# Designing a minibinder against a DUF4440 protein

The target is a DUF4440 domain-containing protein from Bacteroidota.

Target sequence: MKLNPTKNYLKMFGGMLLLGFLLSCAQGPTNLTEEISEANNAFIDAFNAHDAKTLASVYTSDGILLPPNYEKLEGTEALEGFWESIFEMGVDHASLETVYAEGHGDSAYEEGKFLLYSADDDVLDQGKYILIWKKVDGTWKIHIDIWNSSMPLPEPTDPEESEEVNSE

Starting minibinder: ELSEEEKKYIRLKRLRRLKRRMLRRFKEKVRKRLDDSDDDDDDFDAFFPFDPDASEDERIEGFQLWRMQQILSNLERRIEKYEREQQ

Predicted starting complex, target first:
């Protein structure tokens, strides 16, 4: 939307050094950050539709999830099952904010922030993530996804209730 | 148009409803897990998502319970903040 590649190409004949830099926009951090941020829309749309199958397809076929306090998950079937379990908890929709991305060619990494919401737009959780992206057949897909919450851990509420859990 | 006090009250009422709904779901999952247990030793599995001897379904359920507990604790914290501000 912001740039027309054909127009930029036509302008490049007049300034080789600057045009060379623009032609290498896949190398530039600012351009890649926007590209990765747009690629996150596929994740957000599938998440917000509660479509775990489509959500798993946003990852590479050998995609990896590294959730907090859980074992590593690999592959489309495992990822689909995991995201289904998240929707079952009552998480309704998510927002992602790309802080920046860097990479070269068909590989990139992204730092970002997330929020998870109830159906009434109340924040259930918030945190940060790193994604490793790979471009597969012209499409950015997530290869490795690691995140954790920025919210405080649970405090002991009632010693009797907490002791039931930890009394040994 | 609603005042700021009325907006805060509506948000507090929504958070309380959300907490009750989440807590009910959490307690039902815990109760079902306890009913399916062979004995009373269920504390570790309920709040820790990894147990290499548990089935895949049991480990995912443990993760769900752990995450729901974190969500509930944070909802409680937010509700207490609004209650203090209403006083």
């Amino acid at each position: 939307m912001k740039l027309n590649p054909t127009k930029n190409y036509l302008k490049m004949f007049g300034g080789m050094l600057l045009l060379g830099f623009l032609l290498s926009c896949a190398q530039g951090p600012t351009n890649l950050t926007e590209e990765i941020s747009e690629a996150n829309n596929a994740f957000i749309d599938a998440f917000n539709a509660h479509d775990a199958k489509t959500l798993a397809s946003v990852y590479t076929s050998d995609g990896i999830l590294l959730p907090p306090n859980y074992e590593k998950l690999e592959g489309t079937e495992a990822l689909e099952g995991f995201w289904e379990s998240i929707f079952e908890m009552g998480v309704d929709h998510a927002s992602l904010e790309t802080v920046y991305a860097e990479g070269h060619g068909d590989s990139a990494y992204e730092e970002g922030k997330f929020l998870l919401y109830s159906a009434d737009d109340d924040v259930l959780d918030q945190g940060k993530y790193i994604l490793i992206w790979k471009k597969v057949d012209g499409t950015w897909k997530i290869h490795i996804d690691i995140w954790n919450s920025s919210m405080p851990l649970p405090e002991p509420t009632d010693p009797e209730e907490s002791e039931e859990v930890n009394s040994e | 148009e609603l005042s700021e006090e009325e907006k805060k009250y509506i948000r507090l009422k929504r958070l309380r409803r959300l907490k009750r709904r989440m807590l009910r779901r959490f307690k039902e999952k815990v109760r079902k897990r306890l009913d399916d247990s062979d004995d009373d030793d269920d504390d570790f599995d309920a709040f820790f998502p990894f147990d290499p001897d548990a089935s895949e379904d049991e480990r995912i359920e443990g993760f769900q319970l752990w995450r729901m507990q974190q969500i509930l604790s944070n909802l409680e914290r937010r509700i207490e903040k609004y209650e203090r501000e209403q006083q």

All structures and binding outcomes here are computed predictions, not measurements.

## Helices 1 and 3 and the loop contacts

Q: Is R25Y with Q69M and N74T a gain or a loss against the parent, our best design so far? The binder's R25 (helix 1) rests on target M89 and G90; in helix 3, Q69 grazes target P154 and N74 meets target M151.

A: A large predicted loss, so the starting design remains the parent. The mutant has no reliable placement on the target, leaving the cause unclear.

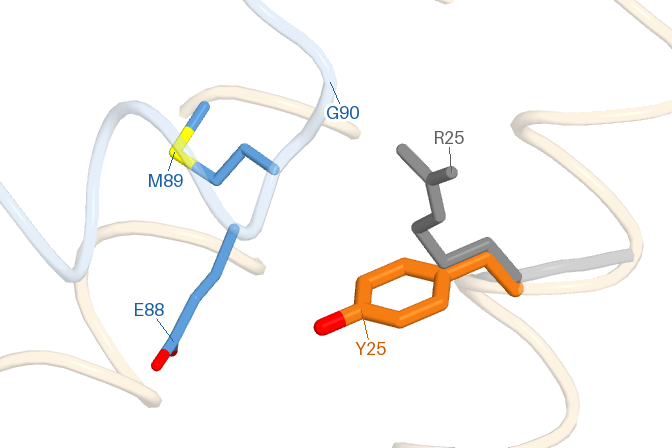
R25Y, laid onto the parent's pose near target E88, M89 and G90, with the old side chain gray, the new one orange and target residues blue. These views use one predicted model apiece and draw its polar contacts as dashes; the text goes by what most predictions agree on, which may be fewer bonds.

Q: Do F63L, R67E and R78H, all in helix 3, tighten or loosen predicted binding? F63 lies against target P67, Y70 and F82, R67 touches target M89 and salt-bridges to D125, and R78 hydrogen-bonds to the target's V123 backbone.

A: Predicted binding is far looser, and the parent stays. No dependable pose emerges. Plausibly, glutamate repels target D125 and leucine underfills the ring's space.

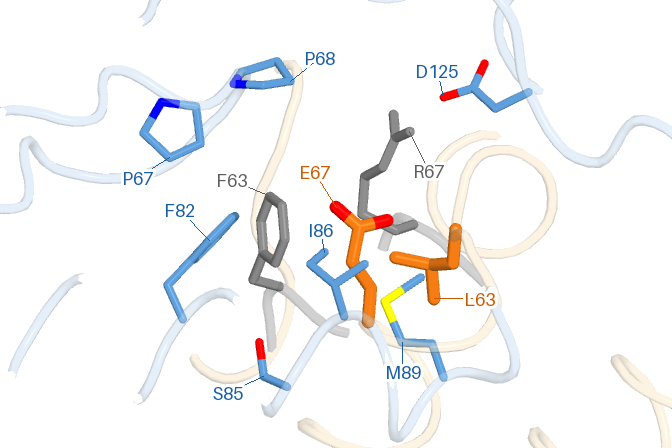
F63L and R67E, laid onto the parent's pose near target P67, F82, M89 and D125.

Q: Which ranks higher, the parent or L15V with P49R? L15 in helix 1 brushes target D122, and the loop's P49 touches target N69.

A: The parent, by a wide computed margin, so it stays. The mutant's position is uncertain. Valine suits helices less well than leucine, but these light contacts explain little.

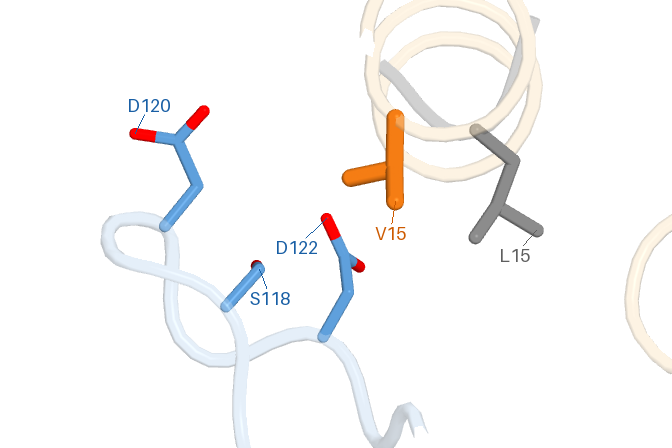
L15V, laid onto the parent's pose near target S118, D120 and D122.

Q: Can we order L15I, D43L and I71M without losing predicted binding? L15 skims target D122, the loop's D43 has no lasting partner, and I71 in helix 3 sits against target L124.

A: No, predicted binding drops, and we keep the parent. Docking is again uncertain. Flexible methionine may fit target L124 less snugly than isoleucine, though either companion change could be responsible.

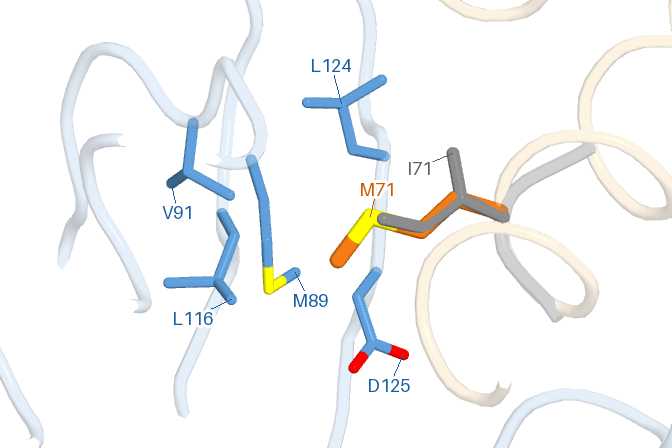
I71M near target M89, L116 and L124.

Q: How does R25K with D43N and R59Q fare? R25 contacts target M89 and G90, D43 has no regular partner, and R59 in helix 3 leans on target Y70 and salt-bridges to E71.

A: About equally in the prediction, so the parent stays. K25 only skims target E88, M89 and G90, and N43 remains unengaged. Q59 keeps target Y70 without the salt bridge, suggesting that this charge pair is dispensable.

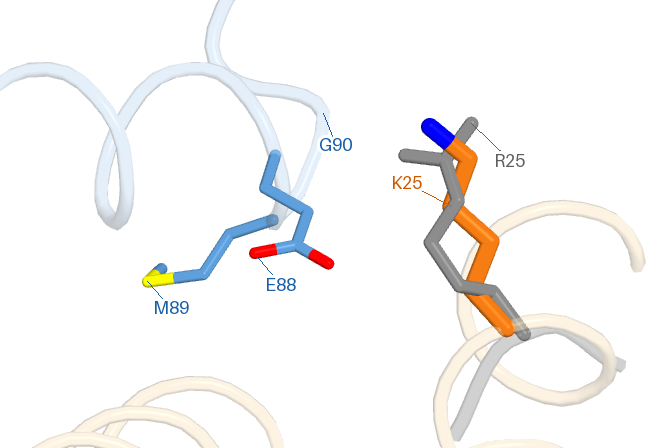
R25K near target E88, M89 and G90.

## Helix 3 and the binder's loop

Q: Is modelled binding lower or higher after F63Y, Q64S and Q69W? F63 nestles among target P67, Y70 and F82. Q64 touches target S85 and M89 and hydrogen-bonds to the S85 backbone and E88, while Q69 grazes target P154.

A: Much lower, as modelled, and the parent stands. No pose is trustworthy. Serine is probably too short for glutamine's bonds, and tyrosine's hydroxyl may crowd a largely nonpolar site.

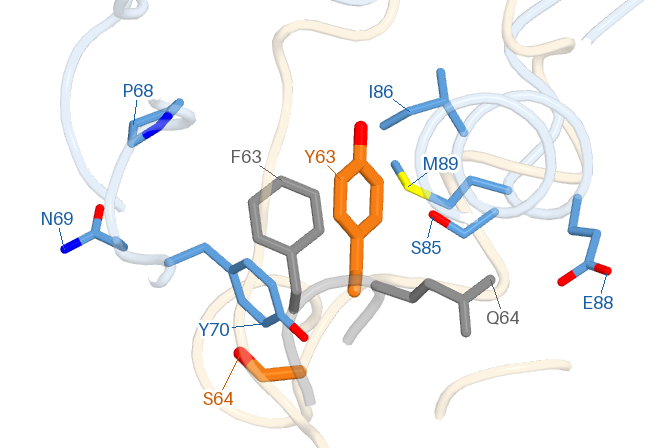
F63Y and Q64S, laid onto the parent's pose near target Y70, S85, E88 and M89.

Q: Is R59Y with Q70P a gain or a loss? R59 engages target Y70 and E71, and the binder's Q70, midway along helix 3, touches target P154.

A: A heavy predicted loss, so neither is kept. The mutant finds no convincing pose. Proline lacks the backbone NH that a helix needs, making Q70P the likelier cause.

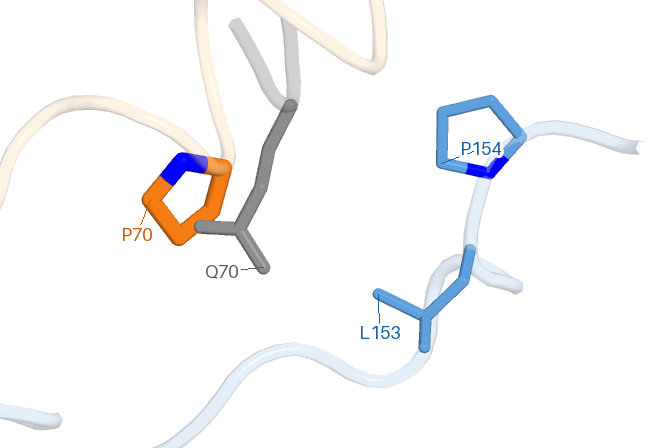
Q70P near target L153 and P154.

Q: Is R14T with P49W predicted to bind more tightly or more loosely? R14 in helix 1 salt-bridges to target D122 and hydrogen-bonds to the D120 backbone; P49 meets target N69.

A: Far more loosely, by prediction, leaving the parent in place. The pose is unresolved. Threonine has neither arginine's reach nor its charge for this acidic target loop, though tryptophan may also contribute.

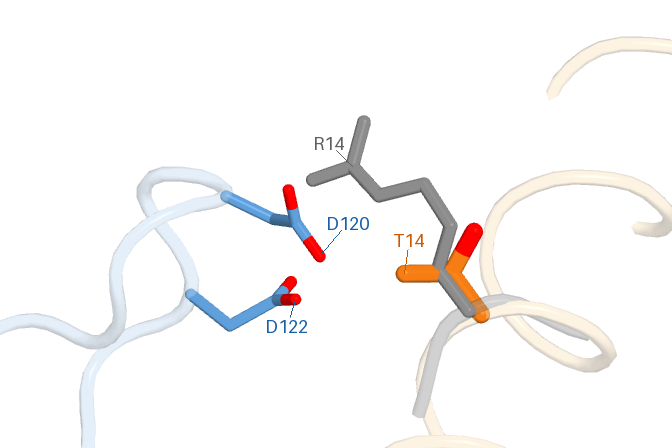
R14T, laid onto the parent's pose near target D120 and D122.

Q: How does R25K with P49Y rank against the parent? R25 lies on target M89 and G90, and P49 on target N69.

A: The mutant is predicted to be stronger and becomes the parent. K25 hydrogen-bonds to the target's E88 backbone, while Y49 has no consistent contact. The earlier mutant with R25K was neutral, so lysine cannot simply take the credit; replacing proline may help the loop settle.

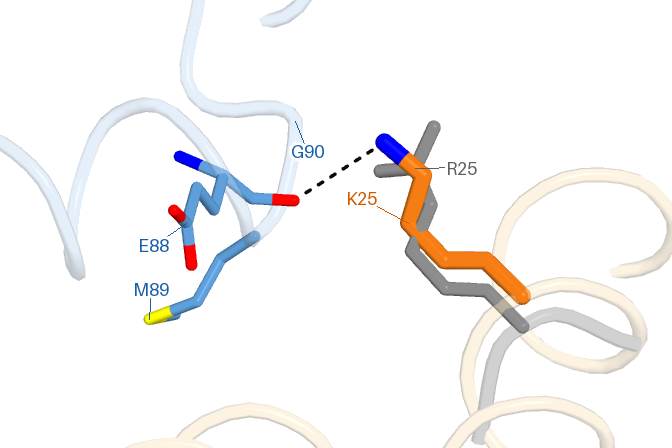
R25K beside target E88, M89 and G90.

## The ends and middle of the interface

Q: Can we order S73E with R77K without losing predicted binding? Late in helix 3, S73 touches target P154, and R77 now only brushes target P152 and L153.

A: No, computed binding falls sharply, and the parent stays. There is no reliable pose. Glutamate may be too large and too negative near target P154 and E155.

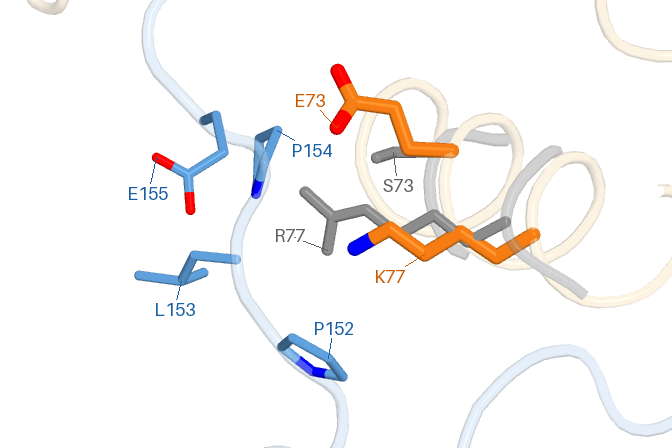
S73E and R77K near target P152, L153, P154 and E155.

Q: How does R14Y with R59E fare? R14 lies against target D122 and salt-bridges to it; R59 touches target Y70 and pairs with E71.

A: Far worse in the model, so both are dropped. Placement is uncertain. Each change removes a positive charge facing a target acid, and E59 may repel target E71, which neutral glutamine would not.

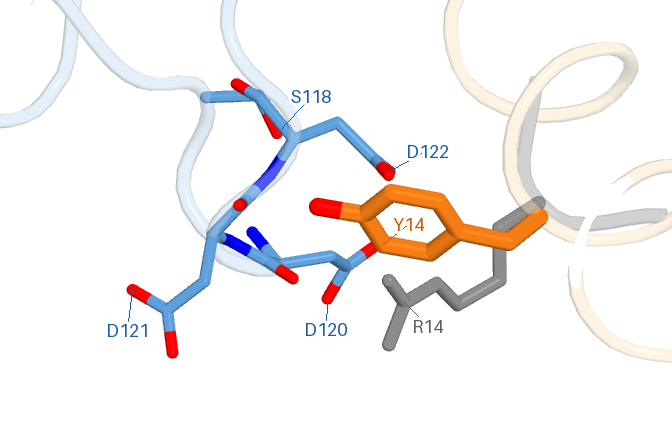
R14Y, laid onto the parent's pose near target D120, D121 and D122.

Q: Is computed binding lower or higher after R17E and Q69M? In this parent, R17 in helix 1 salt-bridges to target D120, and Q69 rests against target P154.

A: Essentially the same in the prediction, and the parent stays. E17 loses its partner, M69 only grazes target P154, and the binder's R59 adds packing with target E71. Both changed positions seem peripheral, which shifts suspicion in the first mutant toward R25Y or N74T.

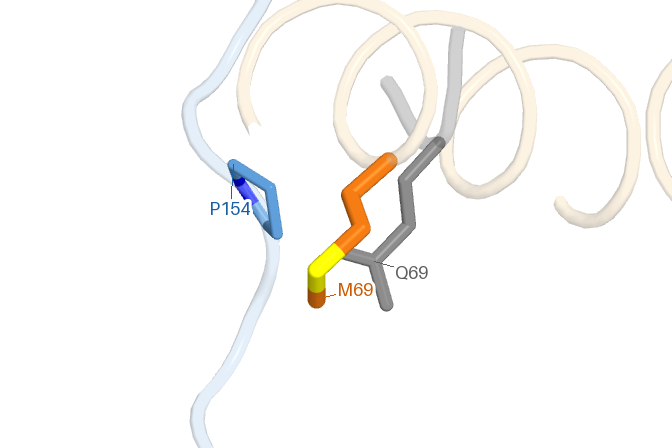
Q69M near target P154.

## Around target Y70 and D125

Q: Is F50P with R67Y a gain or a loss? The loop's F50 touches target E71, while R67 contacts target M89 and salt-bridges to D125.

A: A large predicted gain, and this is the new parent. Y67 fits against target I86, M89, L116 and D125 and hydrogen-bonds to D125; P50 has no lasting contact. The binder shifts: I60 leaves target Y70 for L73 and G81, F63 gains target P68, and R59 loses its salt bridge.

Tyrosine seems well matched, offering a ring to the nonpolar residues and a hydroxyl to the acid. P50 may also help by shaping the loop.

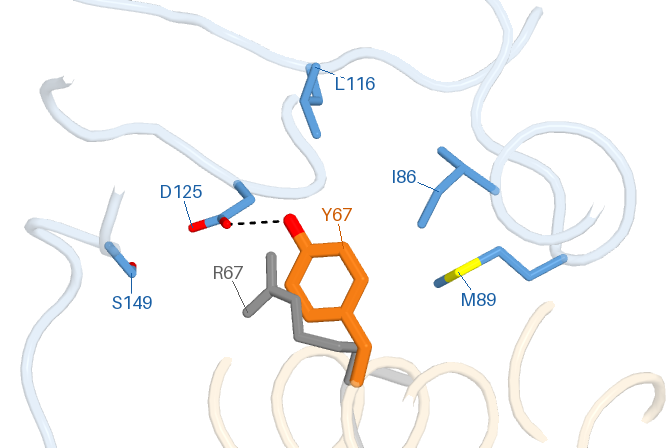
R67Y among target I86, M89, L116 and D125.

Q: Do Y49F, R59M and G62S tighten or loosen predicted binding? Y49 has no regular partner. In helix 3, R59 now skims target Y70 through L73, and G62 grazes target Y70.

A: Predicted binding is tighter, and all three carry forward. M59 lies against target E71, while S62 touches target Y70 and hydrogen-bonds to it through backbone. F49 remains unengaged. Closer packing and a steadier helix without glycine are plausible reasons, though no change is isolated.

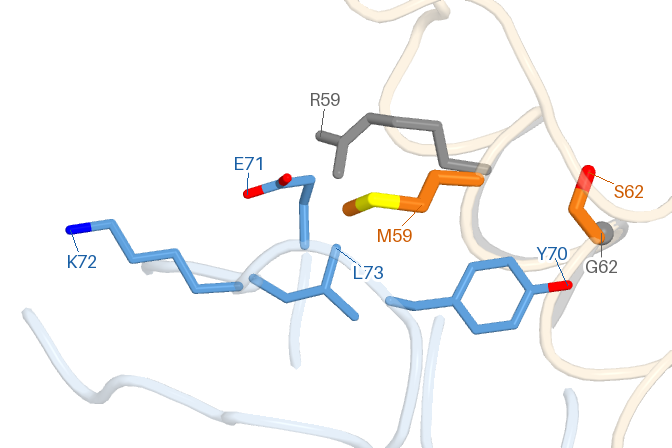
R59M and G62S near target Y70, E71, K72 and L73.

Q: Which ranks higher, the parent or F63R with N74W? F63 is surrounded by target P67, P68, Y70 and F82, and N74 meets target M151.

A: The parent is predicted to bind far more strongly and stays. The mutant cannot be placed reliably. Arginine would put charge among nonpolar rings, and tryptophan may be too bulky beside target M151.

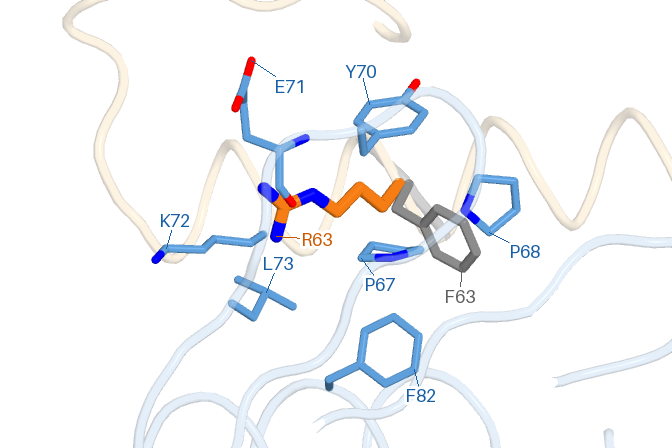
F63R, laid onto the parent's pose near target P67, P68, Y70 and F82.

## Helix 3 along the target's 151–154 loop

Q: Can we order L72M with S73A without losing predicted binding? L72 has no consistent target contact, and S73 touches target P154.

A: Yes, predicted binding holds steady, though the parent is retained. M72 stays unengaged, and A73 keeps target P154, so the hydroxyl seems unnecessary. In helix 1, L15 replaces L18 against target D122, and M22 loses target L124.

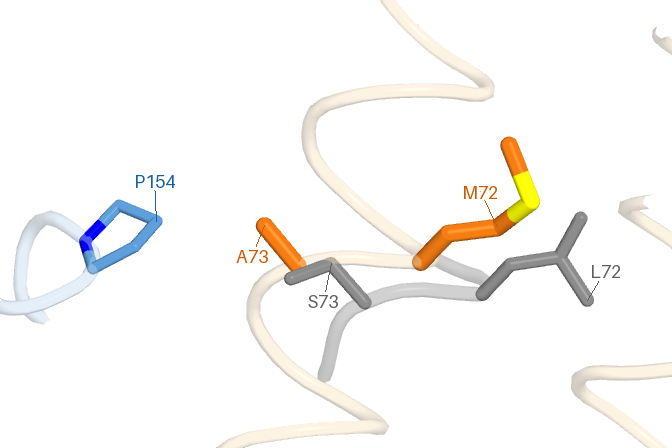
S73A and L72M near target P154.

Q: How does D43N with R77M fare? D43 still lacks a partner, and R77 hydrogen-bonds to the target's L153 backbone.

A: About equally, as computed, so the parent stays. N43 gains nothing, while M77 lies along target L153 and P154, apparently trading a hydrogen bond for packing. This tolerance makes S73E the likelier cause of the earlier loss with R77K.

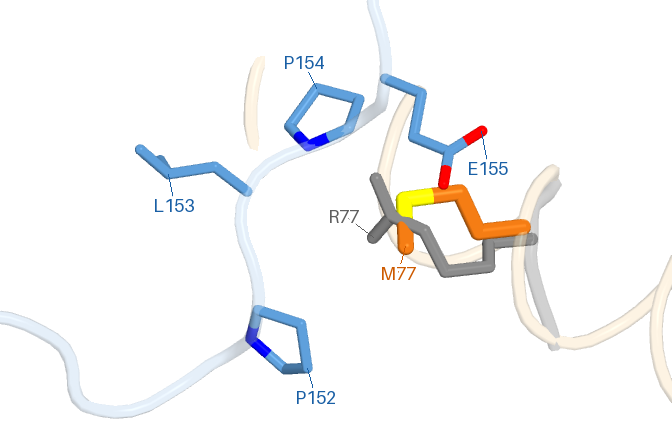
R77M near target P152, L153 and P154.

Q: Is modelled binding lower or higher after R17Y, Y67F and N74D? R17 brushes target D120, Y67 contacts target I86, M89 and L116 and hydrogen-bonds to D125, and N74 meets target M151.

A: Much lower in the prediction, and the parent stays. F67 keeps the packing but loses the hydrogen bond, D74 still touches target M151, and Y17 has no steady partner. The pose shifts, separating the binder's M22, K25 and K29 from target L124, M89 and E88, respectively. The missing hydroxyl may matter, but so may the new charge at 74.

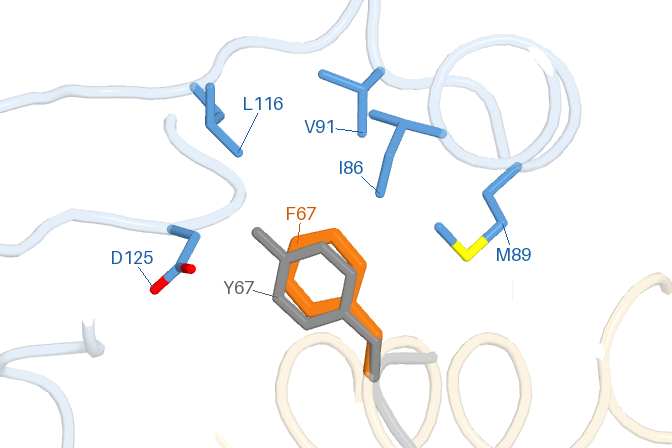
Y67F near target I86, M89, L116 and D125, with the old binder laid onto the new pose.

## What the target wants

The best design carries R25K, P49F, F50P, R59M, G62S and R67Y. It is predicted to bind far better than the start, with a confidently modelled interface.

Final sequence: ELSEEEKKYIRLKRLRRLKRRMLRKFKEKVRKRLDDSDDDDDDFDAFFFPDPDASEDEMIESFQLWYMQQILSNLERRIEKYEREQQ

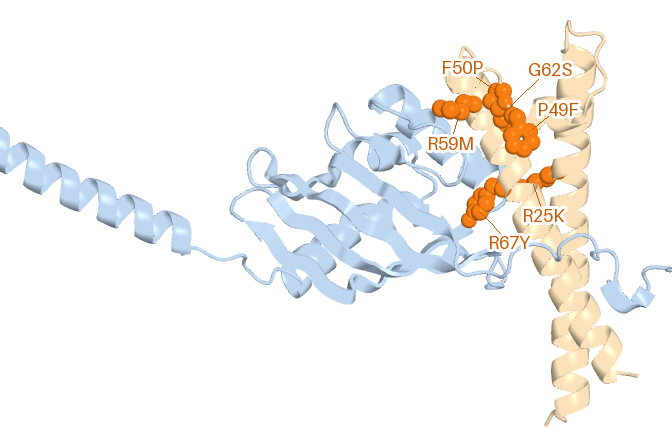
The final complex, with the target pale blue, the binder pale orange and side chains that differ from the start as orange spheres.

The predictions favor an aromatic core on the binder's helix 3: phenylalanine at 63 against target P67, P68, Y70 and F82, and tyrosine at 67 reaching both the nonpolar patch and target D125. Around it, they favor nonpolar I60, W66, M68 and I71, with Q64 bonding to target S85 and E88. M59 and S62 suit the target's Y70–E71 loop, and position 73 accepts small side chains.

On helix 1, the favored design places R14 and R21 toward target D122 and D120, K25 and K29 toward target E88, and L18 and M22 against target L124. Binder positions 17, 69, 72 and 77 tolerate some variation.

The predictions disfavor proline within helix 3, acids at 59, 67 or 73, loss of the hydroxyl at 67, and the replacements tried for R14, L15, F63 and N74. Each appeared alongside other changes, so these cautions remain inferences.